Engineer: The target is a HigA family addiction module antidote protein from Dyella, possibly a single domain of it: MQLDNTAPLRDPGVVLRDDYLRPLAWSTRDLAQSSGVPAWLLRRIMKGAPLHAEEAFRLGVALRTSPFYWLALQARYDLWRFECELAQD

The starting binder is a nanobody of 121 residues: QVQLQESGGGLEQPGGSLRLSCATSGVISSINFIGWYRQAPGKQRELVATFIGPDKILYADFVEGRFTISRDNAKNTVYLQMNGLRPEDTAVYYCHATRTGSGFEPPNHYWGQGTQVTVSS

Folding the sequences together gives this model.
Amino acid sequence: MQLDNTAPLRDPGVVLRDDYLRPLAWSTRDLAQSSGVPAWLLRRIMKGAPLHAEEAFRLGVALRTSPFYWLALQARYDLWRFECELAQD
Amino acid sequence: QVQLQESGGGLEQPGGSLRLSCATSGVISSINFIGWYRQAPGKQRELVATFIGPDKILYADFVEGRFTISRDNAKNTVYLQMNGLRPEDTAVYYCHATRTGSGFEPPNHYWGQGTQVTVSS
């Protein structure tokens, strides 16, 4: 298992914005309506706030992914961040 | 691999109608979203209408009930019925399909080559 710190890992909010909303040309309001996640929370997630189980489940239903997809992205990002912090020490 | 081919574009007068078709082929069993986008010169590509589930459809606000998306699964074809055409509907219309992500893999987005719709004034 190799961890590569030379390229920044994208948090789930960046994935949601850049891999889903932008190519689909969906507004945050469209996703809020289809998922049931409040628009204010979606905006915070896209700004880097952590994504939790309820959001993962609702996004999985709306975007037709496994809910584990979103949780795994969050976990991978958190571990990468921590490893980057350790490398600075 | 997914391939999309649009047809049915052309020149119409205001108030006229066109029906666009998108033939799909390749590995289509895993496509989650399929629909129509448009791009006018100098503007960003924008959603027109898309299936977001077997019986769920999302329409852009500017459609205002004038366009209807439909599908024929036996023919692997998605349609856009465009009524009440206006000059501002002039654009290249693209068929688009999405296979959403799994594991750590990003989603795949597939685009057709586009079909020109021109509404004269």

How does it sit on the target?

Analyst: The structures and binding outcomes here are all computed predictions, not measurements. Numbering runs sequentially along each chain, without an antibody scheme.

In CDR1, F33 rests against target L24, W26, L63 and R64, and N32 also meets that arginine. In CDR2, I52 and L58 lie against target W26, with L58 reaching target D30. Framework Y37 hydrogen-bonds to the backbone of target L24. CDR3 spreads over target D19, Y20 and P23, and reaches Y69, A72 and R76.

Engineer: The first round pairs G101V with H109W. Is that harmful or helpful to the complex?

Analyst: Very harmful, as predicted. In CDR3, the G101 backbone hydrogen-bonds to target Y20, while H109 bonds to the backbone of target D19 and leans on P23 and L24. The variant has no reliable pose. Added bulk may be responsible, but neither substitution is isolated. The start remains the running best.

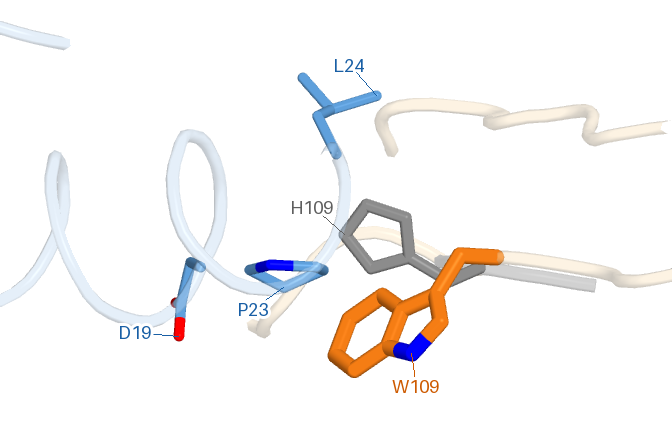
H109W near target D19, P23 and L24, with the old side chain gray, the new one orange and target residues blue. Here and below, any dashes link polar atoms that lie close in one sampled model; a bond that most other predictions lack is treated as absent in the text.

Engineer: Does F33V with P107I strengthen or weaken the complex?

Analyst: It is predicted to weaken it greatly. F33 normally fills the patch around target L24 and W26, and P107 in CDR3 lies against target D19 and Y20. Valine may cover too little of that patch, and losing proline may loosen the loop, though the variant cannot be placed with confidence.

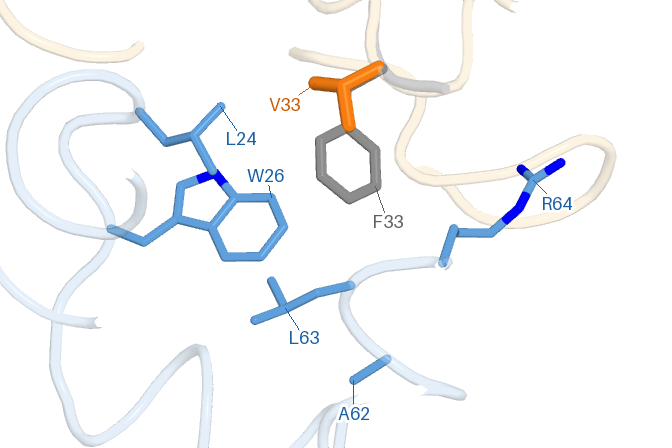
F33V laid onto the earlier pose, with target L24, W26, L63 and R64.

Engineer: If N32Y and F33W were the only differences from the running best, would binding remain the same?

Analyst: No, predicted binding would fall sharply. Both substitutions enlarge CDR1 side chains that already touch target R64. Crowding is plausible, but there is no dependable pose to confirm it.

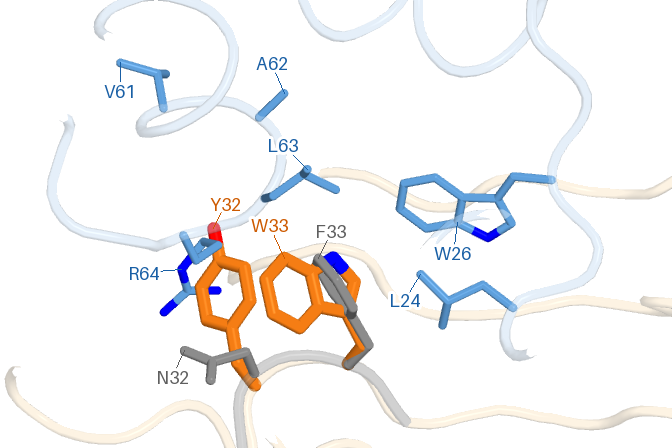
F33W and N32Y laid onto the earlier pose, with target L24, W26, L63 and R64.

Engineer: Describe the binding consequence of I52V with K56R.

Analyst: Improvement, in the prediction, so this becomes the running best. Both sit in CDR2. Residue 52 trades its contact with target W26 for one with target R64, which binder F33 stops packing against. K56 has no steady partner, whereas R56 grazes target S34 and A62. These small changes do not clearly explain the gain.

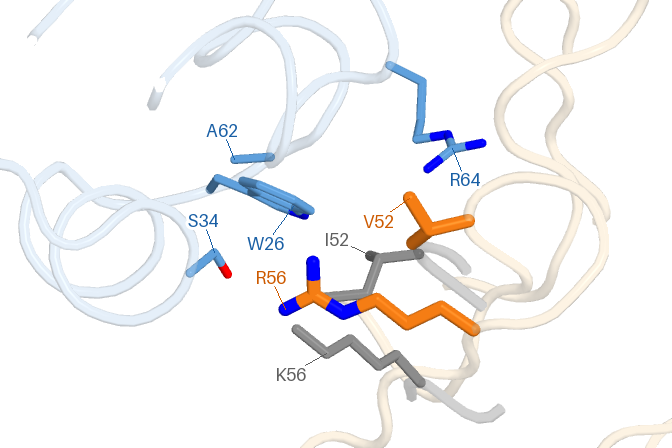
I52V and K56R with target W26, S34, A62 and R64.

Engineer: Is G53L with G101T harmful or helpful?

Analyst: Harmful to modelled binding, so neither is kept. In CDR2, residue 53 goes from brushing target R64 to bonding with it through the binder backbone, and binder D55 gains a salt bridge to that arginine. However, T101 loses the glycine's hydrogen bond to target Y20, and binder T100 loses its hold on target Y20 and R64. With gains and losses mixed, the cause is unclear.

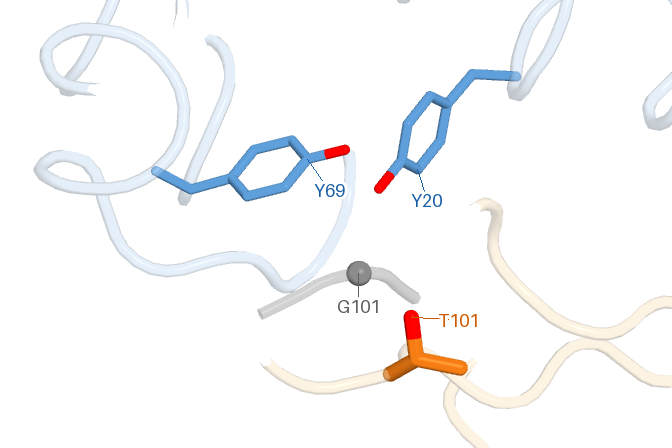
G101T with target Y20 and Y69.

Engineer: Does V52A with S102E strengthen or weaken the complex?

Analyst: Neither; predicted binding is about level, and the running best stands. A52 only skims target R64, but binder F33 regains that contact and binder R56 hydrogen-bonds to target S34, perhaps compensating. In CDR3, residue 102 hardly reaches target Y69 as either serine or glutamate.

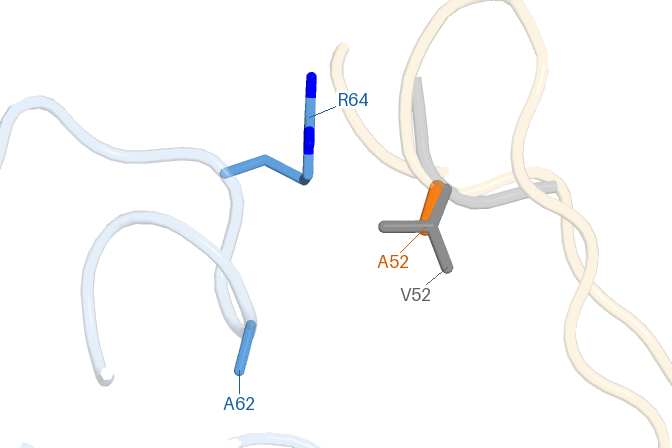
V52A with target A62 and R64.

Engineer: If the only differences were V52I and G101L, would binding stay the same?

Analyst: No, it is predicted to increase, and both carry forward. The restored isoleucine spans target W26 and R64, where valine meets only the arginine. L101 gives up the hydrogen bond to target Y20 and finds no steady partner.

The pose also shifts. F33 regains target R64, R56 bonds to the backbone of target S34, and L58 meets target D30. T100 loses its hold on target Y20 and R64, and F104 leaves target A72. The benefit may come from this overall reseating more than from any single contact.

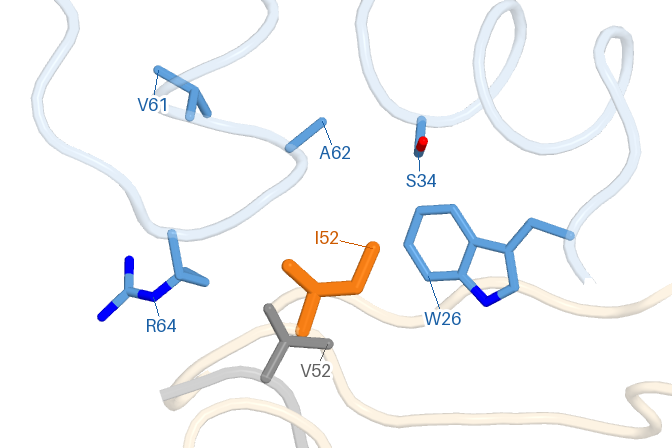
V52I with target W26, S34, A62 and R64.

Engineer: What follows from G53Y with T98W?

Analyst: Decline, and a steep one in the prediction. G53 lightly touches target R64, as T98 in CDR3 does target L24. The variant has no trustworthy pose, so light contact may not mean there is room for a large ring.

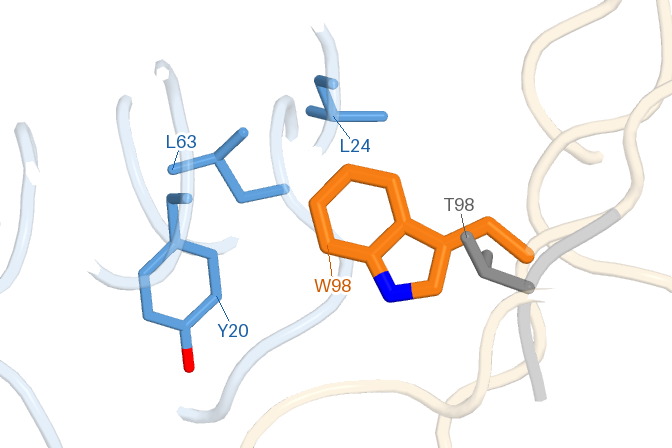
T98W with target Y20, L24 and L63.

Engineer: This round combines F104L and E105I. Harmful or helpful?

Analyst: Severely harmful to predicted binding. In the running best, CDR3's F104 lies against target S66, F68 and Y69, and the E105 backbone hydrogen-bonds to target Y20. Leucine may suit those aromatic neighbours less well than a flat ring does. But a charge is removed too, and the new contacts cannot be read reliably.

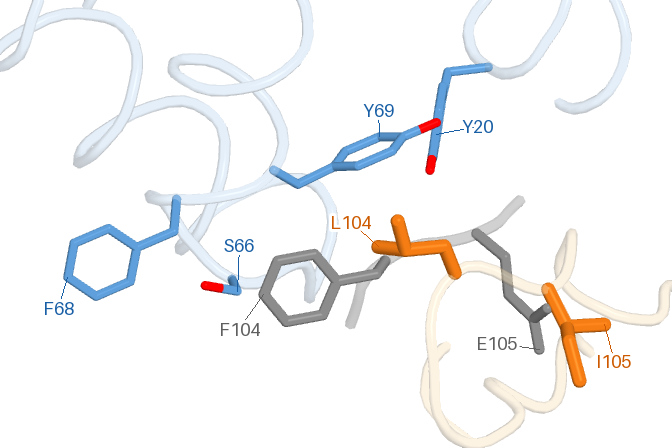
F104L and E105I laid onto the earlier pose, with target Y20, S66, F68 and Y69.

Engineer: Does I52V with P54Y strengthen or weaken the complex?

Analyst: It weakens the modelled complex greatly, leaving its arrangement uncertain. Beforehand, I52 touches target W26 and R64, and P54 just reaches that arginine. Since valine is tolerated at 52 in an earlier round, suspicion falls on replacing the proline, which may shape CDR2. The pose has shifted since then, however.

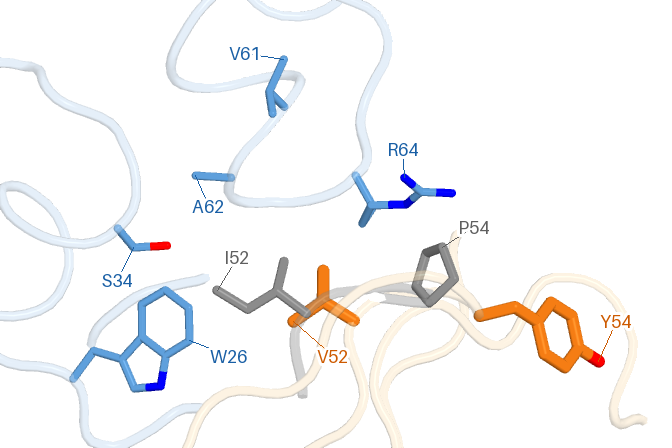
I52V and P54Y with target W26, S34, A62 and R64.

Engineer: With F33M and L58R as the only differences, would binding hold steady?

Analyst: No, it is expected to drop a long way. F33 and L58 both press on target W26, with L58 also against target D30 and Q33. Arginine could in principle pair with that aspartate, but no convincing pose emerges. The tryptophan may prefer a ring and a nonpolar branch to flexible or charged neighbours.

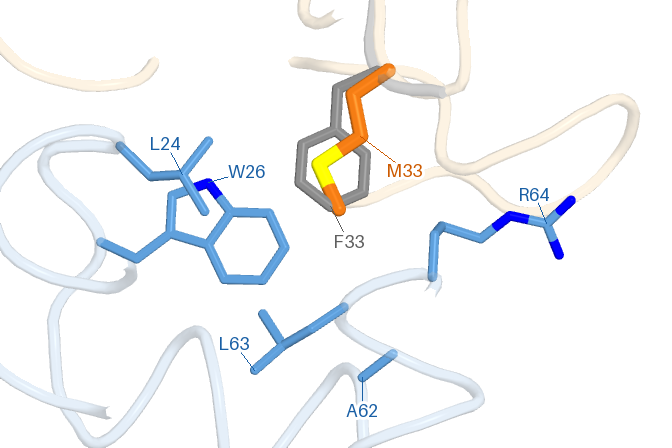
F33M laid onto the earlier pose, with target L24, W26, L63 and R64.

Engineer: Give me a verdict on R56D with F104Y.

Analyst: Improvement, as computed, making this the running best. Y104 keeps the ring contacts with target S66, F68 and Y69 and adds a hydrogen bond to S66, chemistry that suits a partly polar, partly aromatic patch. D56 loses the arginine's bond to target S34 and has no steady contact.

Elsewhere, binder N32 and the I52 backbone gain hydrogen bonds to target R64, while I52 moves its packing from target R64 to S34. F33 no longer packs against target L63, nor binder D61 against target R29. The tyrosine is an appealing explanation, but the credit belongs to the pair.

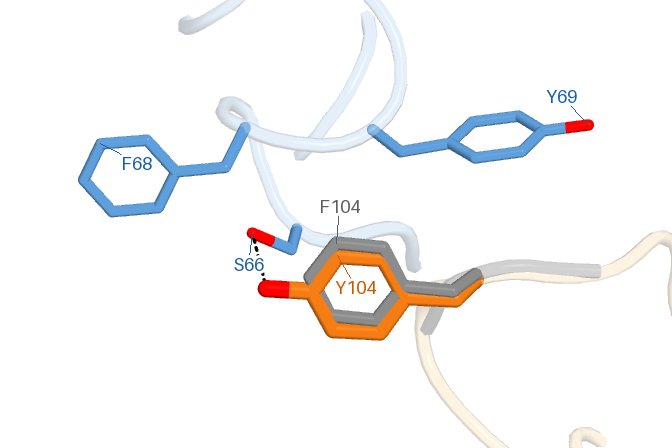
F104Y with target S66, F68 and Y69.

Engineer: Is S102D with Y104V harmful or helpful?

Analyst: Harmful, by a wide predicted margin. Valine has neither the ring nor the hydroxyl that Y104 offers target S66, F68 and Y69, while S102 only grazes target R64. That points toward position 104, though the added charge could matter and the variant's placement is unresolved.

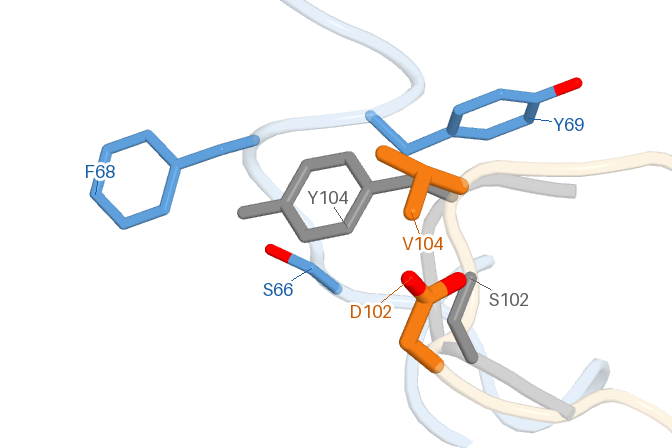
Y104V and S102D with target S66, F68 and Y69.

Engineer: Do L58S and Y104I strengthen or weaken the complex?

Analyst: They are predicted to weaken it drastically, and no credible pose results. Serine is probably too short and polar to replace leucine against target W26, D30 and Q33. Isoleucine is hydrophobic, but presents no flat face to target F68 and Y69. Either loss might be enough.

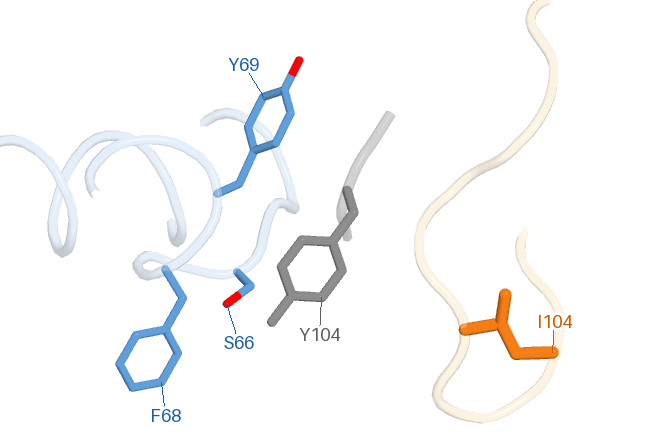
Y104I laid onto the earlier pose, with target S66, F68 and Y69.

Engineer: If only G53P and L58T differed, would binding be unchanged?

Analyst: No, computed binding would be far poorer. Proline restricts the CDR2 backbone where glycine skirts target R64, and threonine offers target W26 less nonpolar surface than leucine. Without a reliable pose, both explanations remain inferences.

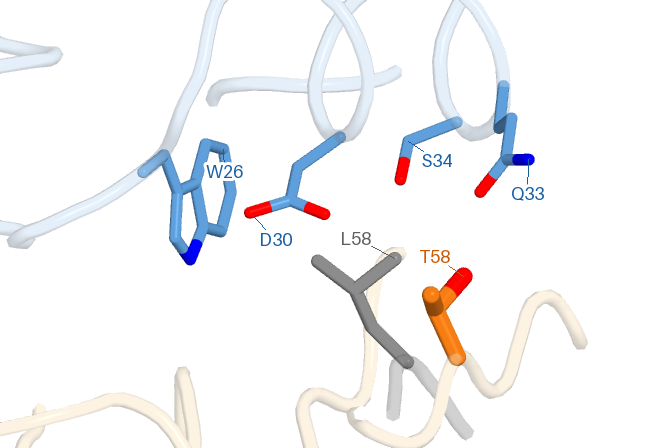
L58T with target W26, D30, Q33 and S34.

Engineer: Sum up I52R with T100E.

Analyst: Decline, predicted to be large. R52 keeps the isoleucine's contacts and adds hydrogen bonds to target S34 and the backbone of target A62. E100 in CDR3, like threonine, only brushes target R64. F33 regains target L63 and Y37 bonds to target W26, while N32 loses its bond to target R64. These contacts do not explain such a fall; partly burying new charges may be the cost.

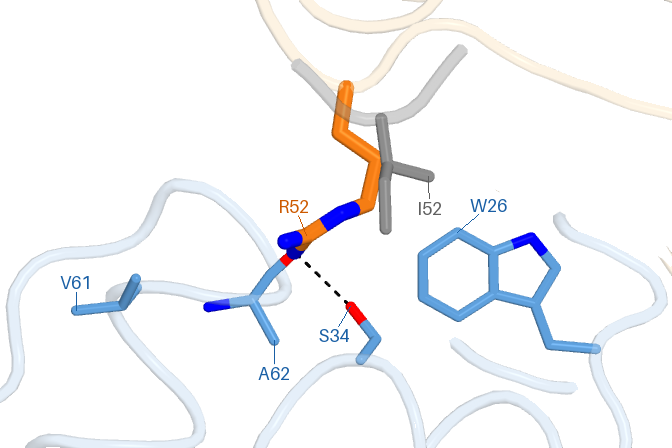
I52R with target W26, S34, V61 and A62.

Engineer: Is I52F with G53W harmful or helpful?

Analyst: Harmful, according to the prediction. F52 preserves the contacts with target W26, S34 and R64, and W53 lies more fully against that arginine than glycine does. F33 recovers target L63, while Y37 loses target A25. The contacts offer no clear cause, though the larger rings might strain CDR2.

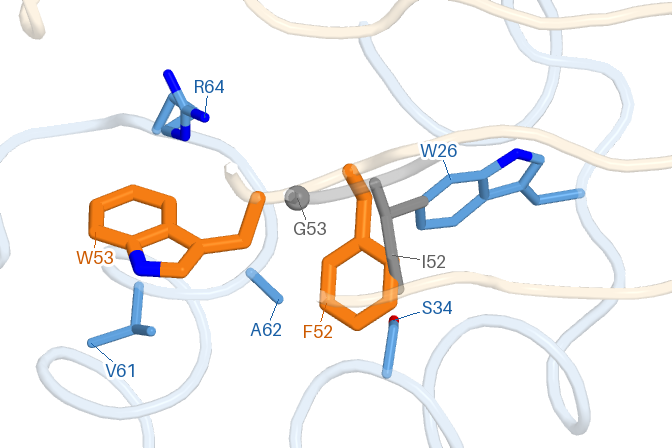
I52F and G53W with target W26, S34, A62 and R64.

Engineer: Does T50S with Y104M strengthen or weaken the complex?

Analyst: It weakens it in the model. M104 still touches target Y69 but loses F68 and S66, hydrogen bond included. In CDR2, S50 gives up a faint contact with target W26. The missing ring seems the likelier cause, although it is not isolated.

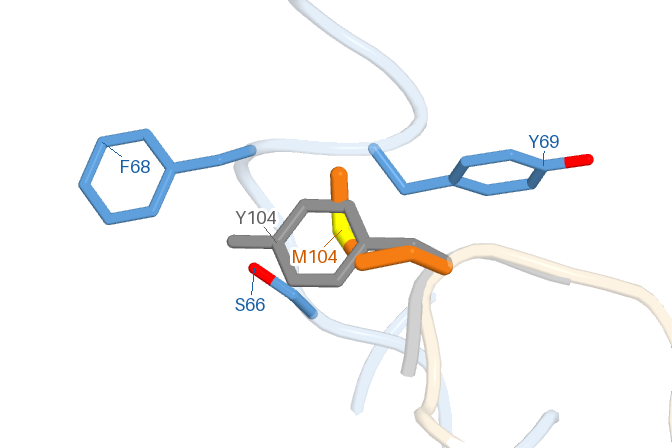
Y104M with target S66, F68 and Y69.

Engineer: Which design comes out best overall?

Analyst: The one from round twelve, predicted to bind far better than the start. It carries K56D, G101L and F104Y, with residue 52 back to isoleucine: QVQLQESGGGLEQPGGSLRLSCATSGVISSINFIGWYRQAPGKQRELVATFIGPDDILYADFVEGRFTISRDNAKNTVYLQMNGLRPEDTAVYYCHATRTLSGYEPPNHYWGQGTQVTVSS

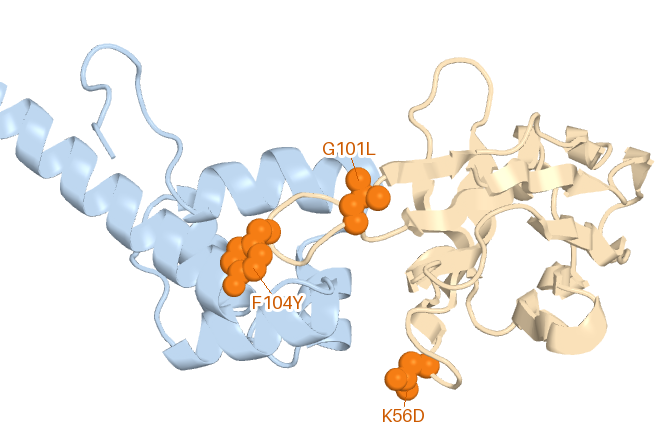
The whole final complex, with the target pale blue, the binder pale orange and side chains that differ from the start as orange spheres.

Engineer: What does this target want from a binder?

Analyst: The predictions favor nonpolar cover for target L24 and W26, supplied in the confidently modelled final interface by binder F33, I52 and L58, with Y37 bonding to the backbone of target L24. They also favor an aromatic ring at binder 104 against target S66, F68 and Y69, where tyrosine can add a hydrogen bond.

Around that core, binder N32 hydrogen-bonds to target R64, and framework D61 forms a salt bridge with target R29. CDR3 uses the backbones of G103 and E105 to bond with target S66 and Y20 respectively. Its P106 and P107 rest on target Y20, and H109 on target P23 and L24. Binder D56 and L101 belong to the best design without being clear anchors.

The predictions disfavor variants that replace F33, put polar or charged residues at 58, remove the ring at 104 or replace G53. Because the substitutions come in pairs, each of these preferences is an inference. Overall, they favor keeping medium-sized aliphatic side chains in CDR2 beside target W26 over adding bulk or charge there for the sake of extra contacts.